A tryptophan, with its broad, flat ring, stands out among the loops that form this binding site. The target is a pentapeptide repeat family protein from Cyanophyceae, and its designed partner is a helical minibinder of 63 residues.

Target sequence: MPRVTTAEELLAEYAAGERNFQESNLVGVDLVRATLQGANLRGANLSFGKLSGINLQEADLRGADLSSANLMGANLRGANLWEANLIGADLSFADLREANLHGAYLWEAKLTRAQLQGSDLSGAKIGGAVLTGADLSGAILPDGTVQPWAAPSASKAE

Starting binder: MGGMSPKEHEPAYKAMKAAFGEAKARGKSDEEIYDAVLRAFKAQGVEEQYGKLAFERLKEMSQ

Predicted structure:
Amino acid sequence: MPRVTTAEELLAEYAAGERNFQESNLVGVDLVRATLQGANLRGANLSFGKLSGINLQEADLRGADLSSANLMGANLRGANLWEANLIGADLSFADLREANLHGAYLWEAKLTRAQLQGSDLSGAKIGGAVLTGADLSGAILPDGTVQPWAAPSASKAE
Amino acid sequence: MGGMSPKEHEPAYKAMKAAFGEAKARGKSDEEIYDAVLRAFKAQGVEEQYGKLAFERLKEMSQ
């Protein structure tokens, strides 16, 4: 299990077929528009990461520290963010469809126009989070109730 | 962040954001705003490297 500390190291290992990067220390890393789908980043420190447009589809991010990261437009579809630290993260326009956000720390996170359809937010801490324009159709809400699926193009309130 | 639990992190984040916002609203220079953010982080026991990152991130967000 390699522990990588730079974007160059991480991306070289990923290109070589490595997928296990758990607990890597990647504070402030620049991975803008990088491709890391399916990566195991469990417990990794990605705080303050420059991660806009990153492809983390189906990545394992359980317990990862993504606090204050720029995740604008990130692809996190199907990612496992169970108990991840997302305090102050910018997830505006991110694709979080079917993501597992159970117990995630979303205090002060920006989720402006995020796609959250079918996600699991049960137990998530969302105090101060901005959800303007977010699509929560089919999501399990923080209190455990399920948001009904909305009709297409019904969400014009932000 | 620096081995902090999320519960320890939340008040540190709030302190940083408040220091940034107050200094910016008073028209302080970038250096003065950075100093305010750094002081807020040091009061919470956060390492100096995170203060620089926090300042740069908040400045980016304010644009």
């Amino acid at each position: 299990m390699p522990r990588v500390t730079t974007a160059e190291e991480l991306l070289a290992e990923y290109a070589a077929g490595e997928r296990n990067f758990q607990e890597s220390n990647l504070v402030g890393v620049d991975l803008v528009r990088a491709t890391l789908q399916g990566a195991n980043l469990r417990g990794a420190n990605l705080s303050f990461g420059k991660l806009s447009g990153i492809n983390l589809q189906e990545a394992d991010l359980r317990g990862a520290d993504l606090s204050s990261a720029n995740l604008m437009g990130a692809n996190l579809r199907g990612a496992n963010l169970w108990e991840a630290n997302l305090i102050g993260a910018d997830l505006s326009f991110a694709d979080l469809r079917e993501a597992n956000l159970h117990g995630a720390y979303l205090w002060e996170a920006k989720l402006t126009r995020a796609q959250l359809q079918g996600s699991d937010l049960s137990g998530a801490k969302i105090g101060g989070a901005v959800l303007t324009g977010a699509d929560l159709s089919g999501a399990i809400l923080p209190d455990g109730t399920v948001q009904p699926w909305a009709a297409p193009s019904a969400s014009k309130a932000e | 962040m620096g081995g902090m639990s999320p519960k320890e992190h939340e008040p540190a984040y709030k302190a940083m954001k408040a220091a940034f916002g107050e200094a910016k609203a008073r028209g302080k220079s970038d250096e003065e705003i950075y100093d305010a953010v750094l002081r807020a982080f040091k009061a919470q026991g956060v390492e100096e490297q995170y203060g620089k990152l926090a300042f740069e991130r908040l400045k980016e967000m304010s644009q």

All structures and binding outcomes here are computed predictions, with no experiment behind them. Each round makes one edit to the baseline, the best binder so far.

Q: Binder K14, in helix 1, only grazes target E108. Is predicted binding better after K14→Y, or not?

A: Not. It's worse, and K14 stays. The variant cannot be placed on the target with confidence, so there are no reliable contacts to explain the drop.

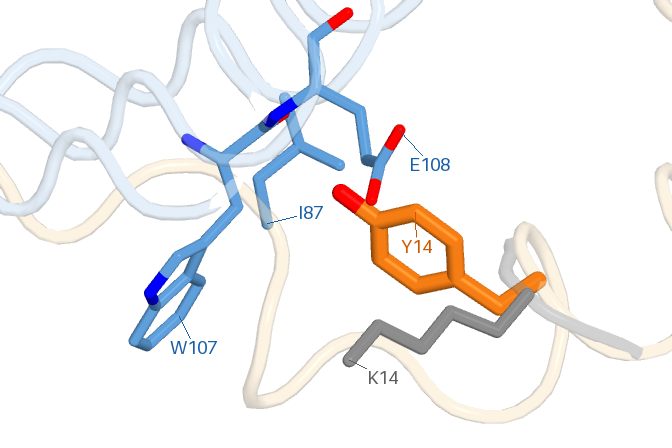
K14→Y laid onto the baseline's pose, with the old side chain gray, the new one orange, and target I87, W107 and E108 blue. Here and below, any dashes link polar atoms that lie close in one sampled model; some don't hold up in repeat predictions, and the text doesn't count them.

Q: Binder Y13, in helix 1, rests against target I87, G88 and E108. What does Y13→L do to binding?

A: It greatly impairs predicted binding, and the baseline keeps Y13. No dependable bound structure emerges. Glycine has no side chain, so the surface at target G88 may suit a flat ring better than a shorter, branched leucine.

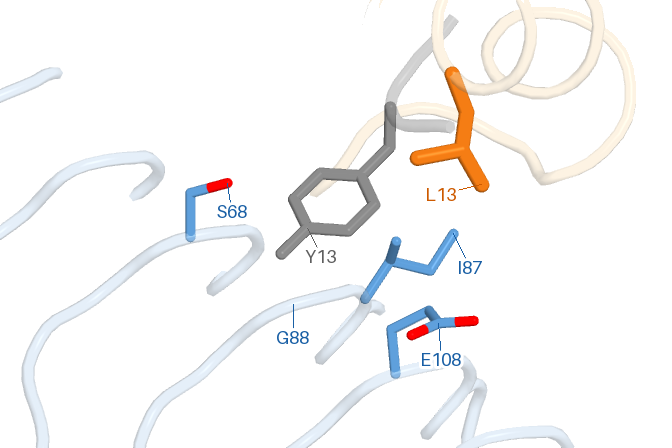
Y13→L laid onto the baseline's pose, with target S68, I87, G88 and E108.

Q: Binder E10, in helix 1, lies against the target's tryptophan, W107. Does E10→Y reduce the binder's affinity?

A: No, it raises predicted affinity by a large margin, and Y10 joins the baseline. The tyrosine keeps the contact with target W107, extends it to I87 and E108, and hydrogen-bonds to E108. Its ring probably covers the nonpolar surface better, and the edit also removes a negative charge near the target's glutamate.

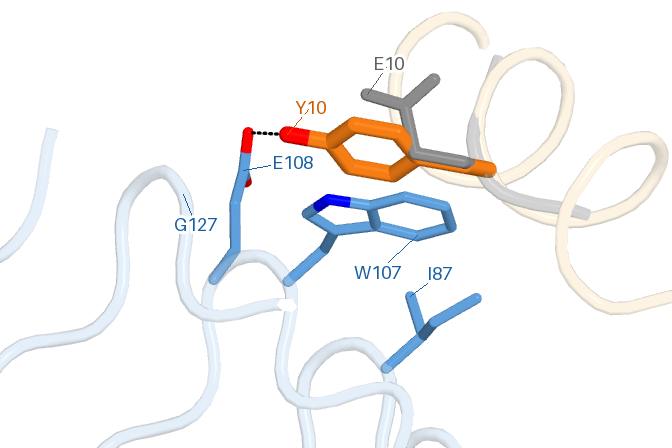
E10→Y with target I87, W107, E108 and G127.

Q: Binder Y34, in helix 2, makes no lasting contact with the target. Tighter or looser binding after Y34→L?

A: Tighter, by prediction, and L34 is carried forward. The leucine does not engage the target either, so contacts do not explain the gain. An effect on how the binder's own helices fit together is possible.

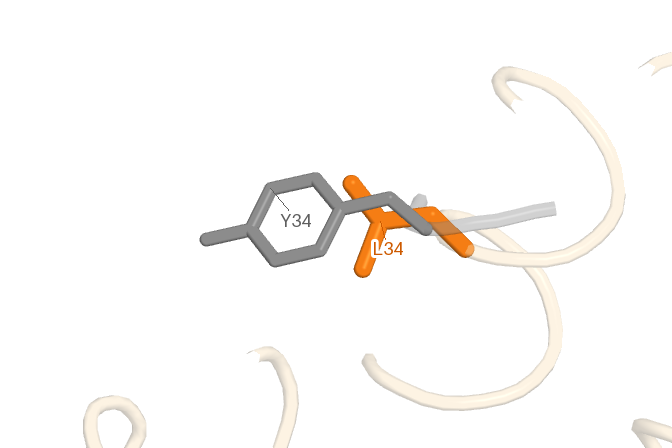
Y34→L, with no target residue near enough to draw.

Q: Binder Y50, in helix 3, sits against target V27 and F48 and hydrogen-bonds to N45. Does Y50→R hurt or help binding?

A: It hurts predicted binding badly, and Y50 remains. Arginine only brushes target N45, S47 and F48. A flexible, charged side chain seems a poor substitute for a ring on this largely hydrophobic patch.

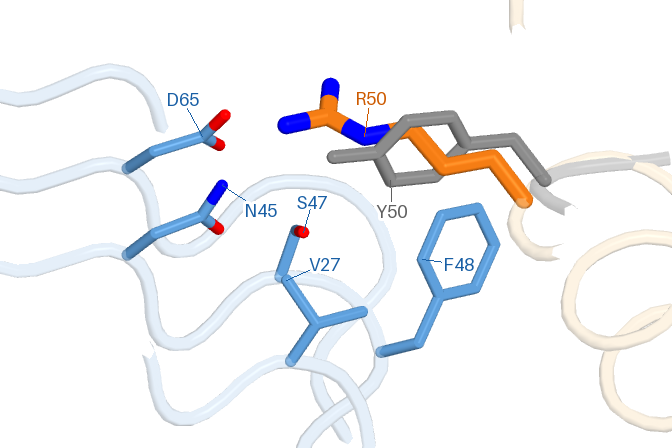
Y50→R with target V27, N45, S47, F48 and D65.

Q: Binder H9, in helix 1, hydrogen-bonds to target N85 and leans on I87. Does H9→L render the binder less effective?

A: Yes, it is expected to bind less effectively, so H9 stays. Leucine still meets target I87, and binder K7 now reaches target W107, but the bond to N85 is gone. The added packing apparently cannot make up for that polar link.

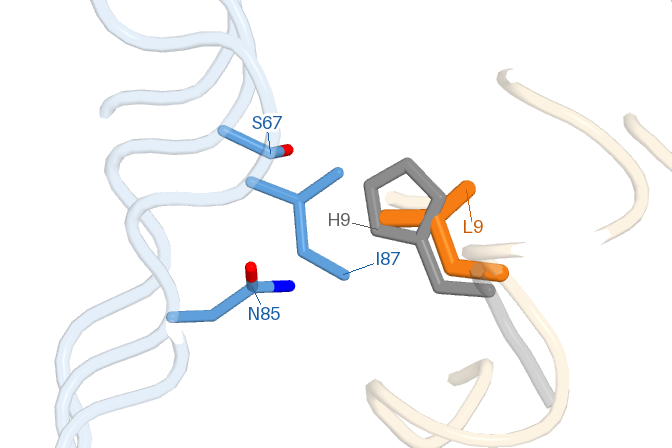
H9→L with target S67, N85 and I87.

Q: Binder K14 still makes only glancing contact with target E108. Is binding better after K14→R, or not?

A: Not better; it is predicted to be about the same, and the baseline keeps K14. Arginine skims target E108 much as lysine does. Either long, positive side chain seems acceptable at this edge of the interface, where tyrosine fares worse.

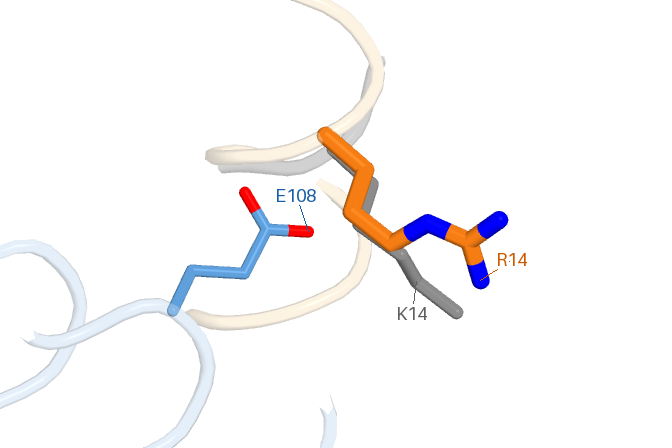
K14→R with target E108.

Q: Binder Y50 spans target V27 and F48, with a hydrogen bond to N45. What does Y50→L do to binding?

A: It impairs computed binding and is set aside. Leucine holds on to target F48 but loses V27 and the bond to N45. The setback is smaller than with arginine, which suggests that hydrophobic character does part of the job and tyrosine's reach and shape add to it.

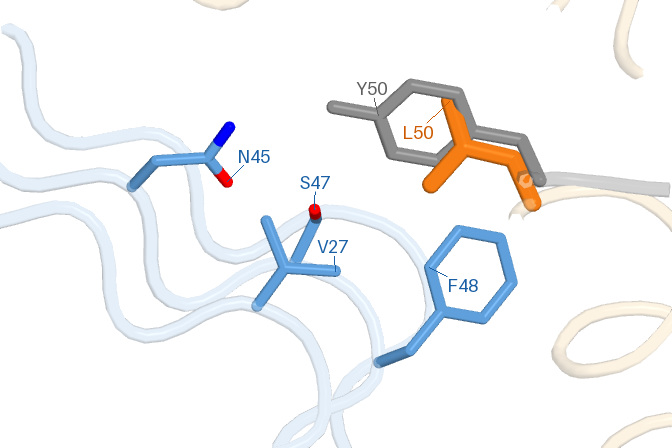
Y50→L with target V27, N45, S47 and F48.

Q: Binder F41, in helix 2, has no consistent partner on the target. Does F41→A reduce the binder's affinity?

A: No, it raises modelled affinity, and A41 enters the baseline. Alanine has no such partner either, so the contacts offer no explanation. Removing a bulky ring might let the binder's helices settle differently.

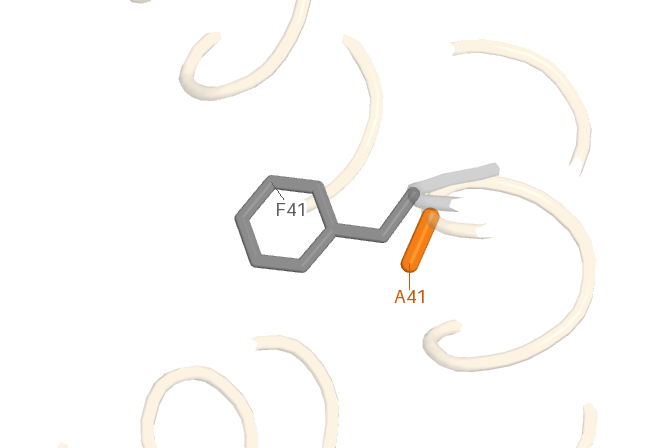
F41→A, with no target residue close enough to show.

Q: Binder Y10 nestles among target I87, W107 and E108 and hydrogen-bonds to E108. Tighter or looser binding after Y10→N?

A: Much looser in the prediction, so Y10 is retained. Asparagine touches only target W107. Elsewhere, binder M1 gains contact with target F48 and binder K14 with target E108, while binder P6 loses target N85 and binder R57 loses target F48. The small amide probably cannot fill the ring's space, and the whole binder may shift as a result.

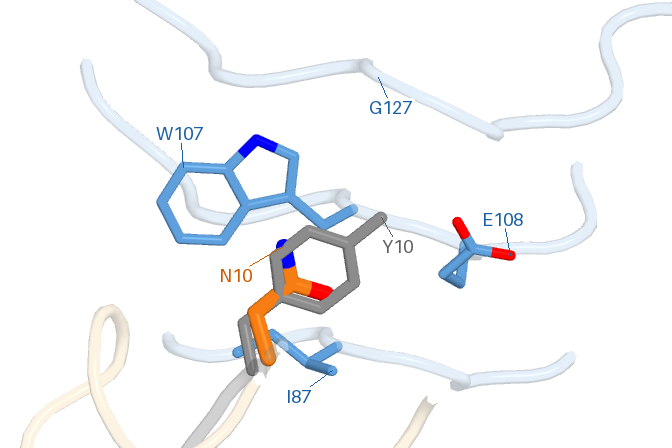
Y10→N with target I87, W107, E108 and G127.

Q: Binder M1, in the N-terminal loop, makes a backbone hydrogen bond to target D65. Does M1→K hurt or help binding?

A: It hurts, according to the prediction, and M1 stays. Lysine finds no stable contact, and binder Y50 loses touch with target V27. A positive charge near an aspartate does not guarantee a salt bridge, and at a mobile chain end lysine may simply prefer water.

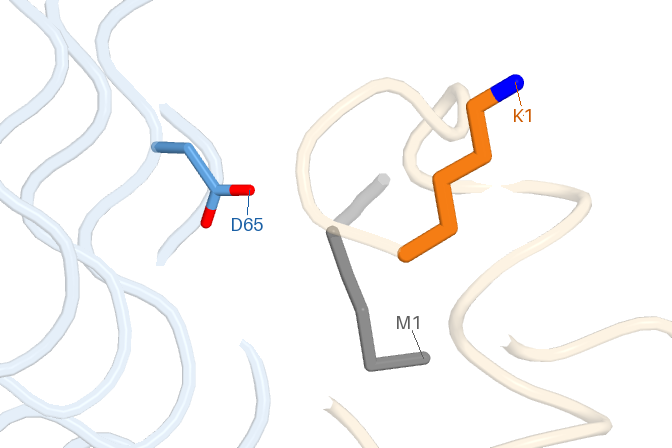
M1→K with target D65.

Q: Binder L53, in helix 3, presses against target F48. Does L53→I render the binder less effective?

A: Yes, far less effective in computed binding, and L53 remains. Isoleucine still touches target F48, but binder R57 loses its contact with target N70. Isoleucine branches closer to the backbone than leucine, which may alter how the helix sits even though the two are the same size.

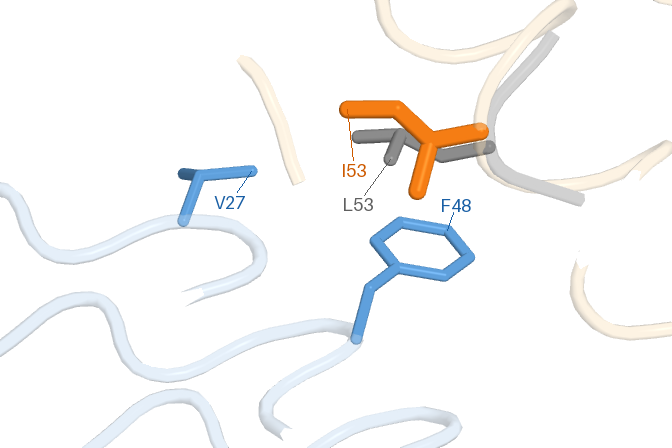
L53→I with target V27 and F48.

Q: In the current baseline, binder Y50 lies on target V27 and F48. Is binding better after Y50→W, or not?

A: Not. It's predicted to be worse, so Y50 is kept. Tryptophan meets the same target residues, leaving the loss unexplained by contacts alone. Its larger ring may fit the patch less neatly.

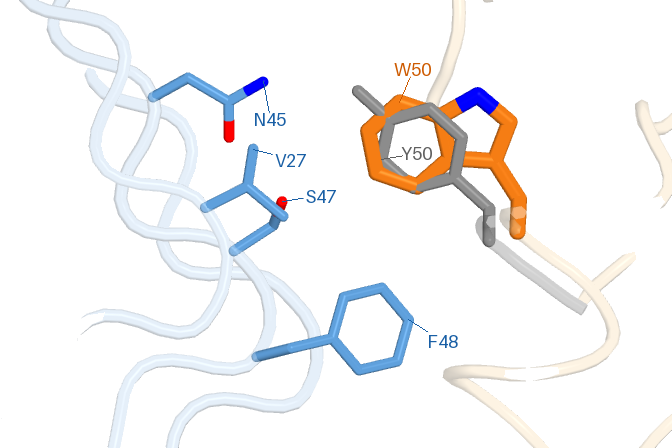
Y50→W with target V27, N45, S47 and F48.

Q: Binder Y10 contacts target I87, W107 and E108, with a hydrogen bond to E108. What does Y10→T do to binding?

A: It severely impairs predicted binding, and the baseline stands. The variant's position on the target is too uncertain to read contacts from. Like glutamate and asparagine, threonine lacks the broad ring that seems to matter here, and its hydroxyl has far less reach than tyrosine's.

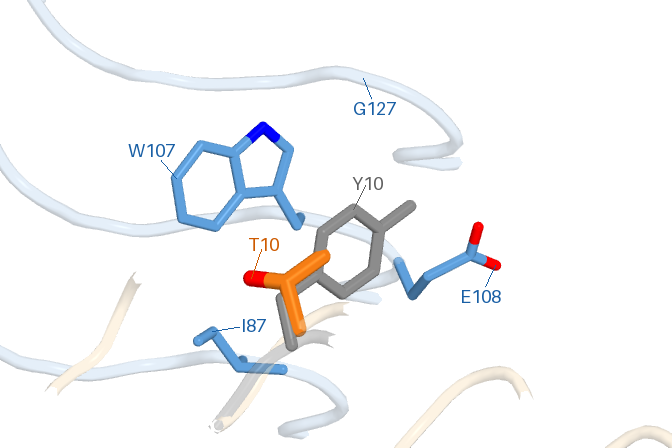
Y10→T with target I87, W107, E108 and G127.

Q: Binder P6, at the start of helix 1, tucks against target N85 and Y105. Does P6→L reduce the binder's affinity?

A: Yes, it sharply reduces expected affinity, so P6 stays. Leucine keeps the same partners, and binder R57 even gains packing against target S68, so the contacts do not account for the fall. Proline's compact, rigid ring may help set the start of the helix in place.

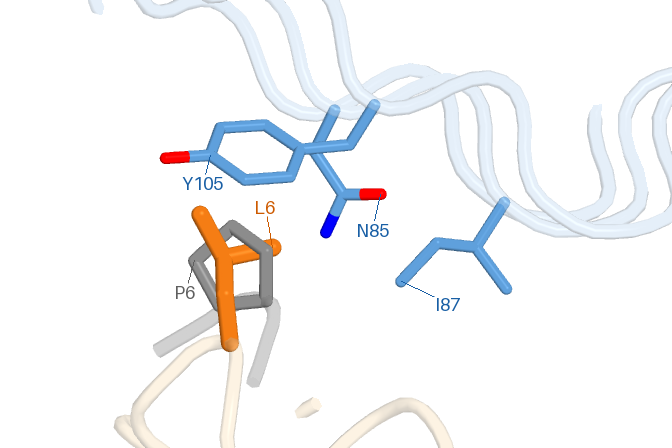
P6→L with target N85, I87 and Y105.

Q: Binder R57, in helix 3, runs along target F48 and N70 and hydrogen-bonds to the backbone of S68. Tighter or looser binding after R57→E?

A: Far looser, as modelled, and R57 remains. Glutamate touches and hydrogen-bonds to target S68, and binder Y50 regains its bond to target N45, but position 57 no longer meets target F48 or N70. The shorter side chain probably covers too little, and its charge may be unwelcome near target D90.

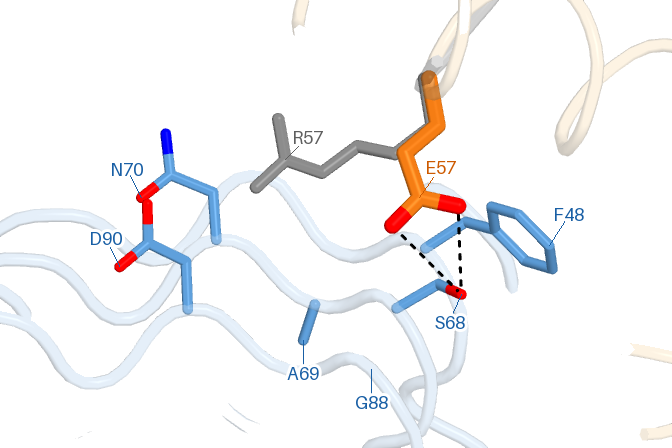
R57→E with target F48, S68, A69, N70, G88 and D90.

Q: Binder R57 combines contact with target F48 and N70 with a hydrogen bond to the S68 backbone. Does R57→F hurt or help binding?

A: It hurts predicted binding greatly and is not adopted. No trustworthy bound arrangement is found. Phenylalanine offers a surface for packing, but the site plausibly also needs arginine's flexibility, charge or hydrogen-bond donors.

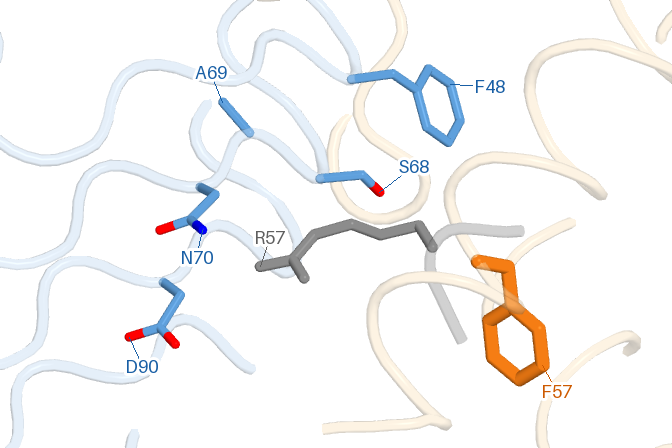
R57→F laid onto the baseline's pose, with target F48, S68, A69, N70 and D90.

Q: Binder L53 rests on target F48. Does L53→A render the binder less effective?

A: Yes, it is predicted to bind far less effectively, and L53 is kept. Alanine still contacts target F48 but presumably covers much less of the ring. Together with the isoleucine result, this suggests that both size and shape matter here.

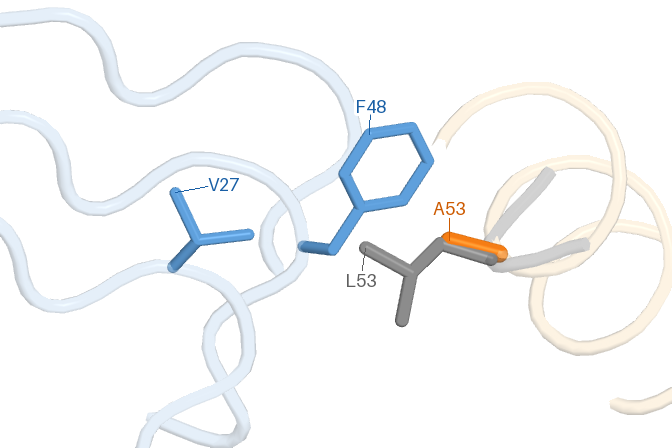
L53→A with target V27 and F48.

The best design overall carries E10→Y/Y34→L/F41→A. Its predicted binding is far better than that of the starting binder, and its interface is modelled with confidence.

Final binder: MGGMSPKEHYPAYKAMKAAFGEAKARGKSDEEILDAVLRAAKAQGVEEQYGKLAFERLKEMSQ

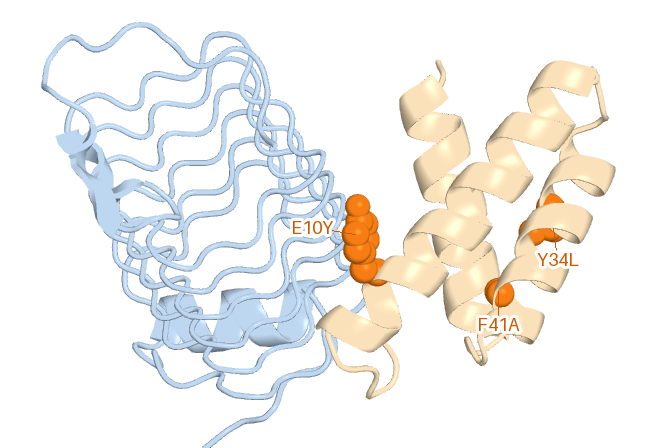
The whole final complex, with the target pale blue, the binder pale orange, and the side chains changed by E10→Y/Y34→L/F41→A as orange spheres.

The predictions favor a binder that covers the target's I87, W107 and E108 region with helix 1 and its F48 region with helix 3. On helix 1, they favor tyrosines at binder positions 10 and 13, with Y10 adding a hydrogen bond to target E108. They also favor proline at 6 and a histidine at 9 that can bond to target N85. Binder K17 forms a salt bridge with target E108, though no round tests it. Binder position 14 accepts lysine or arginine, and position 1 does better with methionine than lysine.

On helix 3, the favored binder side chains are tyrosine at 50, leucine at 53 and a long, hydrogen-bonding arginine at 57, gathered around target F48 with the untested binder A54. Away from the interface, the smaller L34 and A41 are preferred to the original aromatics, for reasons the contacts do not reveal.

The predictions argue against shrinking the interface tyrosines, putting a charge at binder position 50, or trading the hydrogen-bonding side chains at 9 and 57 for purely hydrophobic ones. They also disfavor reversing the charge at 57 and changing side-chain shape at 6, 50 or 53, even when the replacement touches the same target residues.